Minibinder design against an XRE family transcriptional regulator

Target sequence: MENVGKRLKSLREKYKFSLEEVAKKIKSSAGAISRYENNERKINSESLIGLSNLYNVSPEYILYGIKKDSSNLESSVISFFNNENIDFKEKEELFNKIQNAFFKEKFR

Starting binder sequence: MSSEKIKEKEEQLKEVKETMKRVDENFQKGLREAIKKQANGESELSDEEFLKSKKEYKALNRFIMNFFRRMIRKLEKEIIEEIKKQ

This is the structural model for those sequences.
Amino acid sequence: MENVGKRLKSLREKYKFSLEEVAKKIKSSAGAISRYENNERKINSESLIGLSNLYNVSPEYILYGIKKDSSNLESSVISFFNNENIDFKEKEELFNKIQNAFFKEKFR
Amino acid sequence: MSSEKIKEKEEQLKEVKETMKRVDENFQKGLREAIKKQANGESELSDEEFLKSKKEYKALNRFIMNFFRRMIRKLEKEIIEEIKKQ
């Protein structure tokens, strides 16, 4: 739970949205978004779903960061790759980093 | 105007295919290194653990390649739709 605000702020900054833009897109207030990002307010179900759809990530990613197995990795990759603001060079670098991190962990 | 949009999407399609190929090459390089390391006794893994890790590594690459294939199919459909507008 403590990392929910960090992930929300990182996602907003990744999309280069202001607090006001996010609030408008999910029909909330900039104050509510700010409080979620600073962990000053627990995210409610409606806002969680709205932000999940806006940022194209699972609600479980927002709440927990990582789910248990390849399903969670799959969800994270899908969300990142659907981000039209990230060019193919950056996407390639991310995939190579994921492959290399997996290699270091699993092929000791 | 429509012709230039088709050319732009074809350039994007080429870029996705080239990116997919390079990402797959990085995976193939890693797989060859893992096999060599295991065969040379340079690994901390039992053969059973190695086979499990290899299976998981291949599953990761299969997921990544399927994501690239999905993008390719989307771009191909968009090109077809642009041609139909002519």
């Amino acid at each position: 739970m403590e990392n929910v605000g960090k992930r929300l702020k990182s996602l907003r900054e990744k999309y280069k949205f202001s607090l006001e833009e996010v609030a408008k897109k999910i029909k909330s207030s900039a104050g509510a978004i700010s409080r979620y990002e600073n962990n000053e307010r627990k995210i409610n179900s409606e806002s969680l779903i709205g932000l999940s759809n806006l940022y194209n990530v699972s609600p479980e990613y927002i709440l927990y960061g990582i789910k248990k197995d390849s399903s969670n990795l799959e969800s994270s990759v899908i969300s990142f790759f659907n981000n039209e603001n990230i060019d193919f060079k950056e996407k390639e670098e991310l995939f190579n980093k994921i492959q290399n991190a997996f290699f270091k962990e699993k092929f000791r | 105007m429509s012709s230039e949009k088709i050319k732009e999407k074809e350039e994007q399609l080429k870029e996705v295919k080239e990116t997919m190929k390079r990402v797959d090459e990085n995976f193939q390089k890693g797989l060859r290194e893992a096999i060599k390391k295991q065969a040379n006794g340079e690994s901390e893994l039992s053969d059973e653990e190695f086979l499990k890790s290899k299976k998981e590594y291949k599953a990761l690459n299969r997921f990544i390649m399927n994501f690239f294939r999905r993008m390719i199919r989307k771009l191909e459909k968009e090109i077809i739709e642009e041609i139909k507008k002519q």

All structures and outcomes described here were computed, so each judgment of binding is a prediction rather than a measurement.

Step 1. Following E15->L, the complex showed essentially unchanged predicted binding. In the binder's first helix, E15 had rested against the target's F88, whereas leucine made no steady contact with the target. A hydrophobic side chain might seem the natural partner for a phenylalanine, but this one did not engage the ring, and losing the glutamate's contact apparently cost little. The starting design was kept.

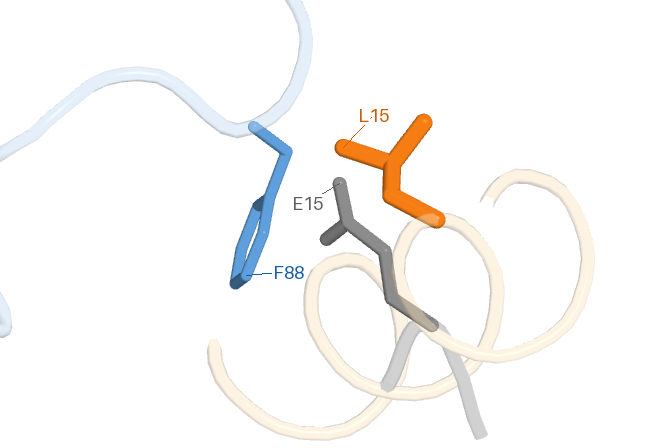
E15->L beside target F88, with the old side chain in gray, the new one in orange and target residues in blue. These views use one predicted model apiece and draw its polar contacts as dashes; the text counts only contacts that most of the models share.

Step 2. With N26->H in place, the binder was predicted to hold the target about as before. N26, in the first helix, had lain against target N96 and formed hydrogen bonds with Q99 and N100. Histidine kept the N96 contact and the bond to N100, but met Q99 through packing alone. Both side chains can donate and accept hydrogen bonds, which may explain why either suited this patch of amides. The mutation was not retained.

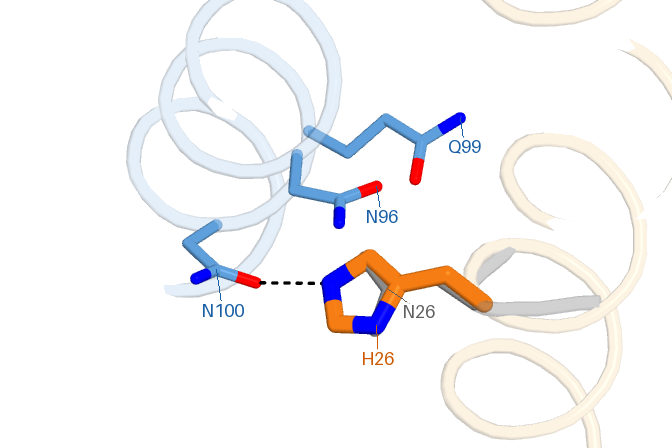
N26->H with target N96, Q99 and N100, the old binder superimposed on the new pose.

Step 3. Under A34->E, predicted affinity went down. A34, farther along the first helix, had sat against the target's F103 and F107. The variant gave no reliable binding pose, so its contacts could not be read. A longer, charged side chain plausibly fitted poorly where a methyl group had nestled against aromatic rings. Alanine stayed.

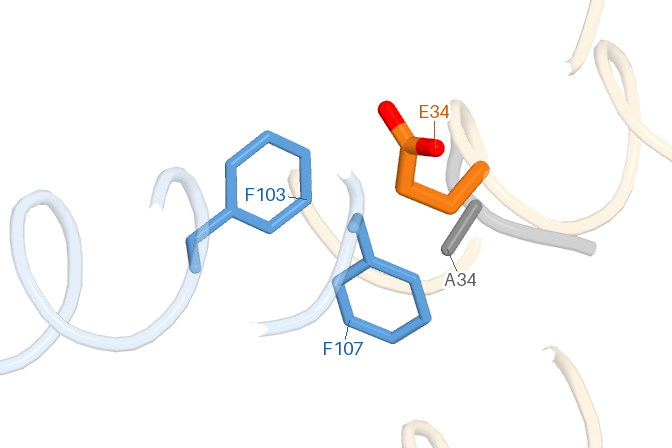
A34->E near target F103 and F107.

Step 4. E56->I made the binder a looser partner in the prediction. From the second helix, E56 had leaned on target F102 and formed a salt bridge with target K106. The isoleucine variant could not be placed on the target with confidence. Glutamate offers both a short nonpolar stretch for the ring and a charge for the lysine, and removing that charge was a likely, though unconfirmed, cause of the decline. The mutation was dropped.

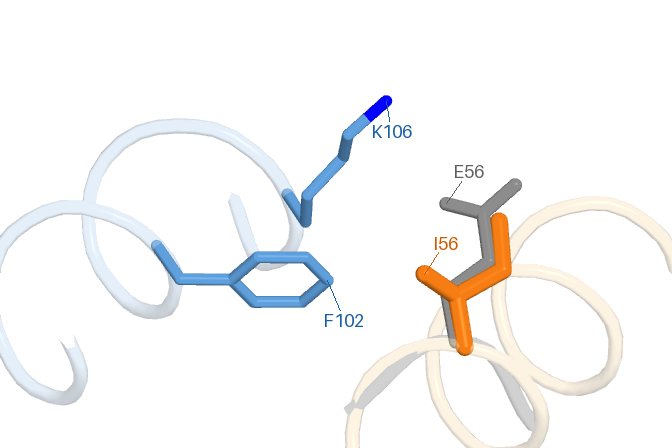
E56->I with target F102 and K106, the variant superimposed on the earlier design's pose.

Step 5. For V16->A, the computed verdict on binding was favorable. Valine and alanine both touched target F88 from the first helix, so the contacts alone did not explain the gain. Alanine is smaller and favors helices more than the branched valine does, and it may have steadied the helix or let it settle more comfortably against the ring. This variant became the best design so far.

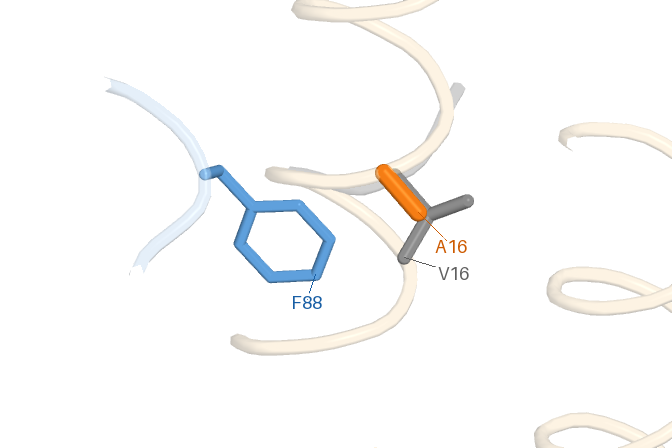
V16->A beside target F88.

Step 6. The S53->V variant was predicted to keep roughly the affinity of the best design so far. S53, in the second helix, had touched target K106 and F107 and hydrogen-bonded to the K106 backbone. Valine lost that bond, kept both neighbors and also reached target F102. The added nonpolar contact seemed to offset the lost polar one, and serine was left in place.

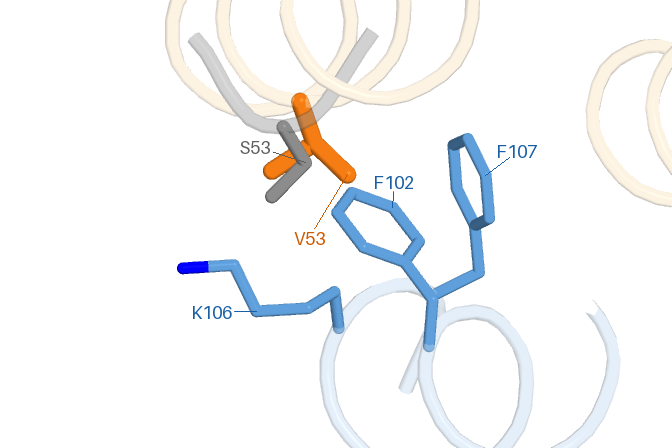
S53->V among target F102, K106 and F107.

Step 7. After K54->A, modelled binding was impaired. K54, in the second helix, had only grazed target F107, while alanine sat against it, so the contacts did not account for the result. The long lysine side chain may have supported the binder's own structure in a way that a methyl group could not. The mutation was discarded.

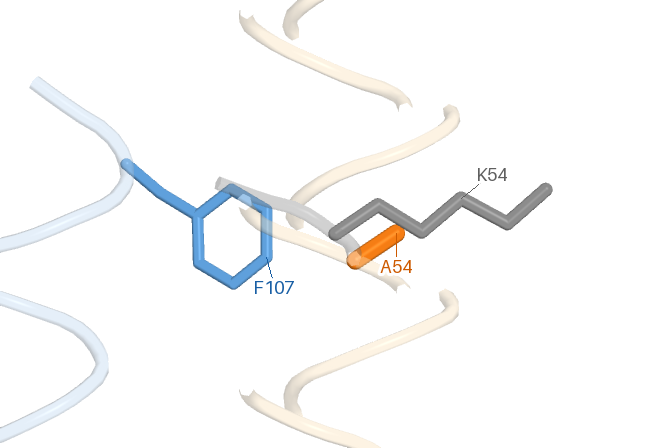
K54->A next to target F107.

Step 8. Once R22->Y was introduced, the binder was expected to bind more loosely. R22, in the first helix, had both lain along target E92 and formed a salt bridge with it. Tyrosine preserved the packing but could not supply the positive charge. This suggested that the charge pairing mattered more than simply covering the glutamate, and arginine was kept.

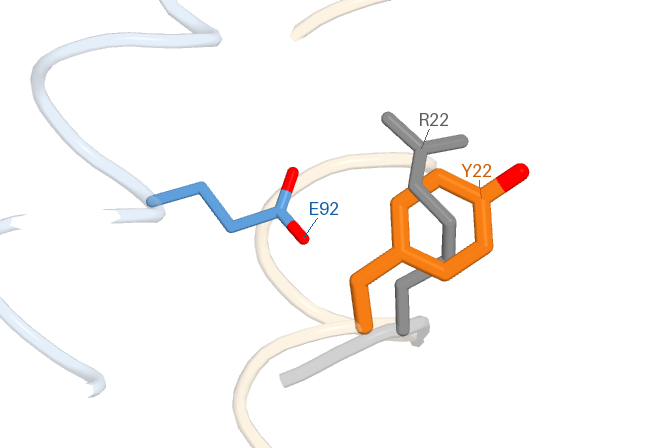
R22->Y facing target E92.

Step 9. With T19->S, computed affinity held about steady. T19, in the first helix, had touched target F88 and E92. Serine, lacking the methyl group, let go of F88 but stayed against E92 and added a hydrogen bond to it. Elsewhere, binder L75 came into contact with F88 as binder E15 left it. These exchanges appeared to balance, and the mutation was not carried forward.

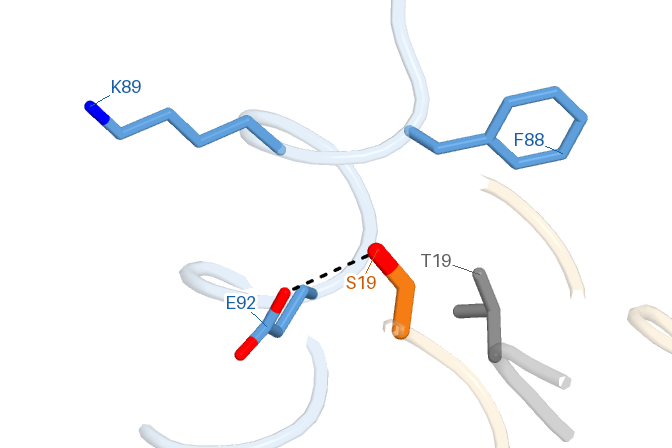
T19->S with target F88, K89 and E92.

Step 10. E15->K left the binder a largely unchanged partner in the prediction. Lysine rested against target F88, as glutamate had. Since an acidic, a basic and a hydrophobic residue had all fared alike here, this first-helix position seemed to contribute little, whatever its charge. E15 remained.

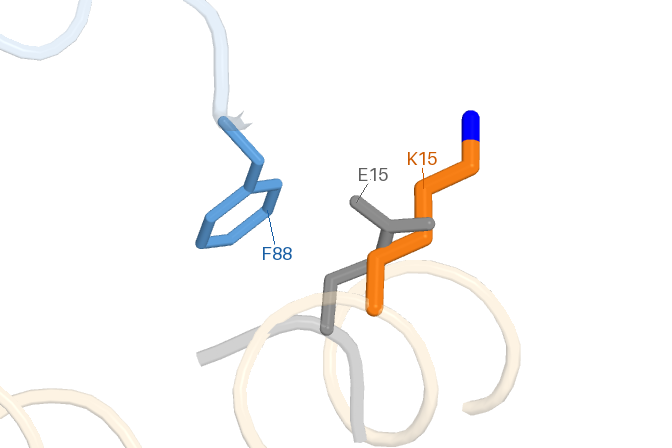
E15->K beside target F88.

Step 11. The predicted verdict on L45->I was neutral. From the loop between the binder's helices, both leucine and isoleucine contacted target F107, although the binding pose shifted with the mutation. The two side chains share their size and hydrophobic character, and the ring apparently tolerated either branching pattern. Leucine was retained.

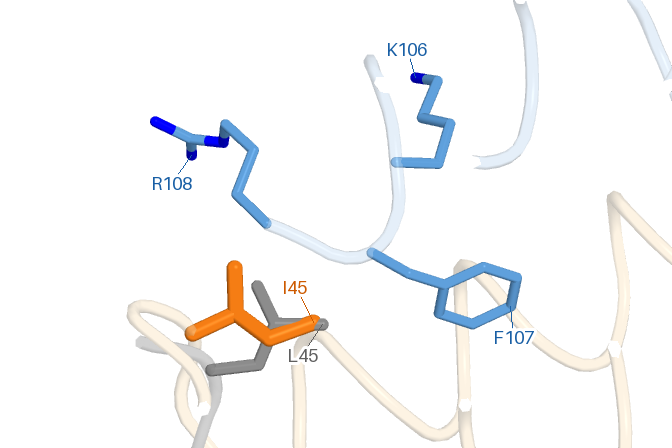
L45->I near target K106, F107 and R108, the old binder superimposed on the new pose.

Step 12. The F27->M variant was predicted to lose affinity. Both residues merely brushed target Q99 from the first helix, but with methionine, binder E33 no longer touched target F103. The effect may therefore have been indirect, with the rigid phenyl ring helping to hold the helix in position better than a flexible methionine did. The mutation was set aside.

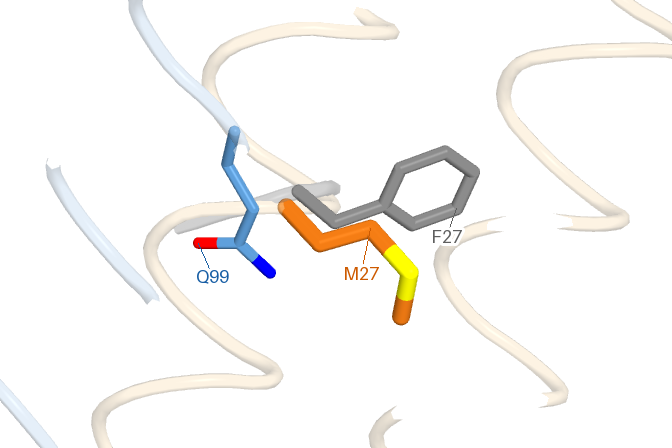
F27->M near target Q99.

Step 13. Following F67->L, the complex showed improved predicted binding. F67, in the second helix, had reached target I78, F81, K91 and F95, whereas leucine touched only F81 and F95. Around it, binder F68 and M71 gained contact with F81 and binder E44 formed a salt bridge with target R108, while binder I64 lost touch with Q99. A smaller side chain that was still hydrophobic may have given its neighbors room to close in on F81. The mutation joined V16->A in the best design so far.

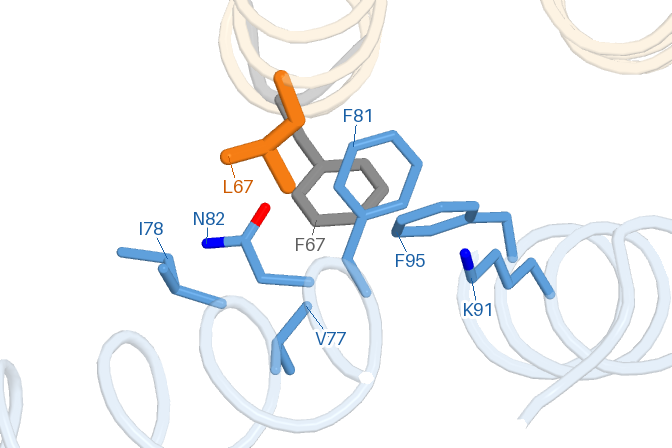
F67->L among target V77, I78, F81, N82, K91 and F95.

Step 14. With K29->R, the binder was predicted to bind much as before. K29, in the first helix, had made no lasting contact with the target, and arginine only skimmed target N100. Exchanging one long, positive side chain for another at the margin of the interface evidently changed little, and lysine stayed.

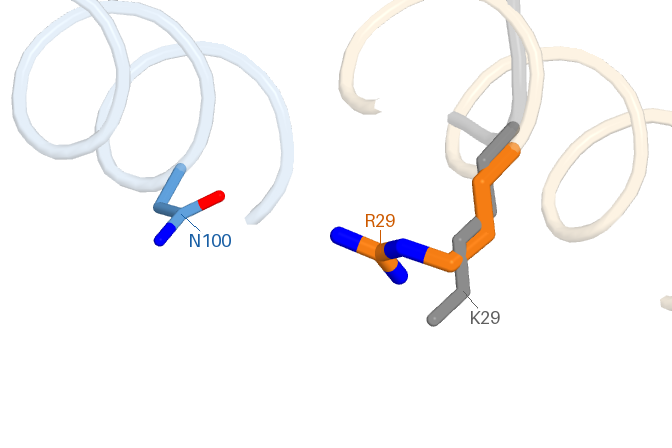
K29->R near target N100.

Step 15. Under K54->M, predicted affinity stayed about level. Methionine lay against target F107, which lysine had scarcely reached. Alanine had made that contact too and fared worse, so touching F107 did not appear to be what mattered at this second-helix position. The long side chain common to lysine and methionine was a better guess, with the charge seemingly dispensable. The mutation was not adopted.

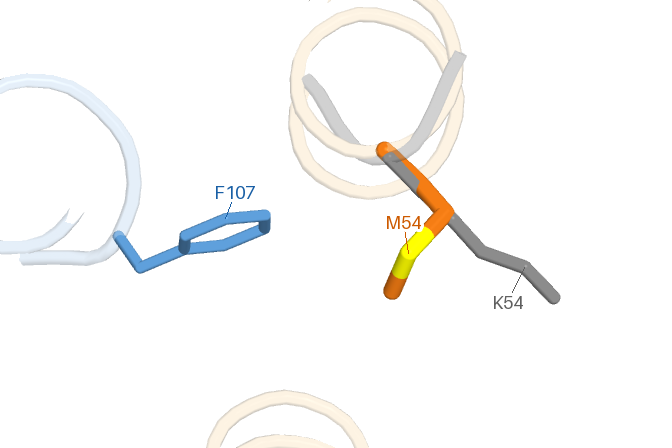
K54->M next to target F107.

Step 16. I64->F made the binder a tighter partner in the prediction. In the best design so far, I64 of the second helix had touched only target F95. Phenylalanine kept that contact and extended to I98 and Q99, and binder L60 also came to rest against Q99. The broad ring probably filled space along the target helix that isoleucine had left open. The mutation was kept.

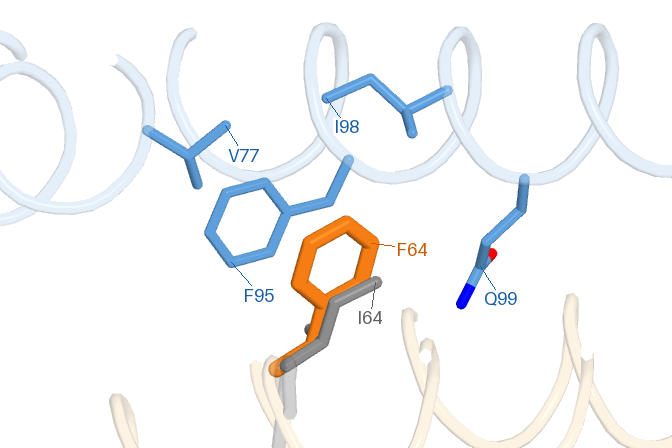
I64->F with target V77, F95, I98 and Q99.

The best design overall carried V16->A/I64->F/F67->L. Its predicted binding was far better than that of the starting design, and its interface was modelled with confidence.

Final binder sequence: MSSEKIKEKEEQLKEAKETMKRVDENFQKGLREAIKKQANGESELSDEEFLKSKKEYKALNRFFMNLFRRMIRKLEKEIIEEIKKQ

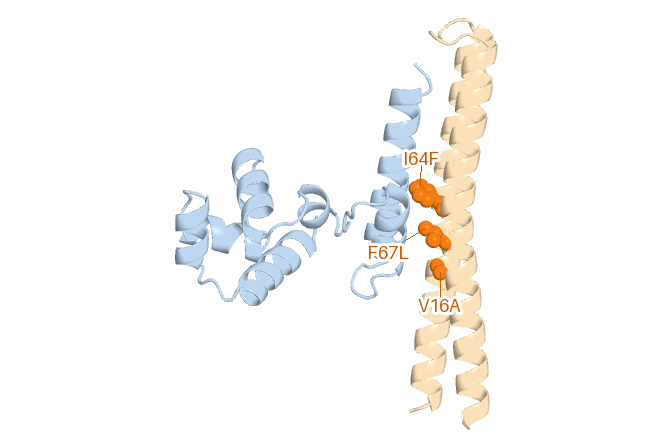
The final complex, with the target in pale blue, the binder in pale orange and the side chains that differ from the start as orange spheres.

Taken together, the predictions favored a binder that covered the target's phenylalanine-rich surface with nonpolar side chains of well-matched size. Binder F64, L67, F68 and M71 together covered target F81, F88, F95 and I98, flanked by F63 against V77 and I78 and by L60 against I98 and F102. More bulk was not a general remedy: an aromatic ring was preferred at binder position 64, but the smaller leucine at 67 and alanine at 16. Toward the target's C-terminus, binder A34, L45, F50 and Y57 gathered around F107, with A34 also meeting F103 and Y57 meeting F102.

Among the polar contacts, the predictions favored a positive residue at binder position 22 for target E92 and a negative one at 56 for target K106. Position 26 accepted either of the hydrogen-bonding side chains tried against Q99 and N100, while binder E44 paired with R108 but was never varied. Binder positions 15, 19, 29, 45 and 53 tolerated their substitutions without gain. The changes to avoid, by these predictions, were replacing either salt-bridging residue at 22 or 56 with an uncharged one, putting a larger charged side chain at 34, and trimming F27 to methionine or K54 to alanine, even though those last two positions hardly touched the target.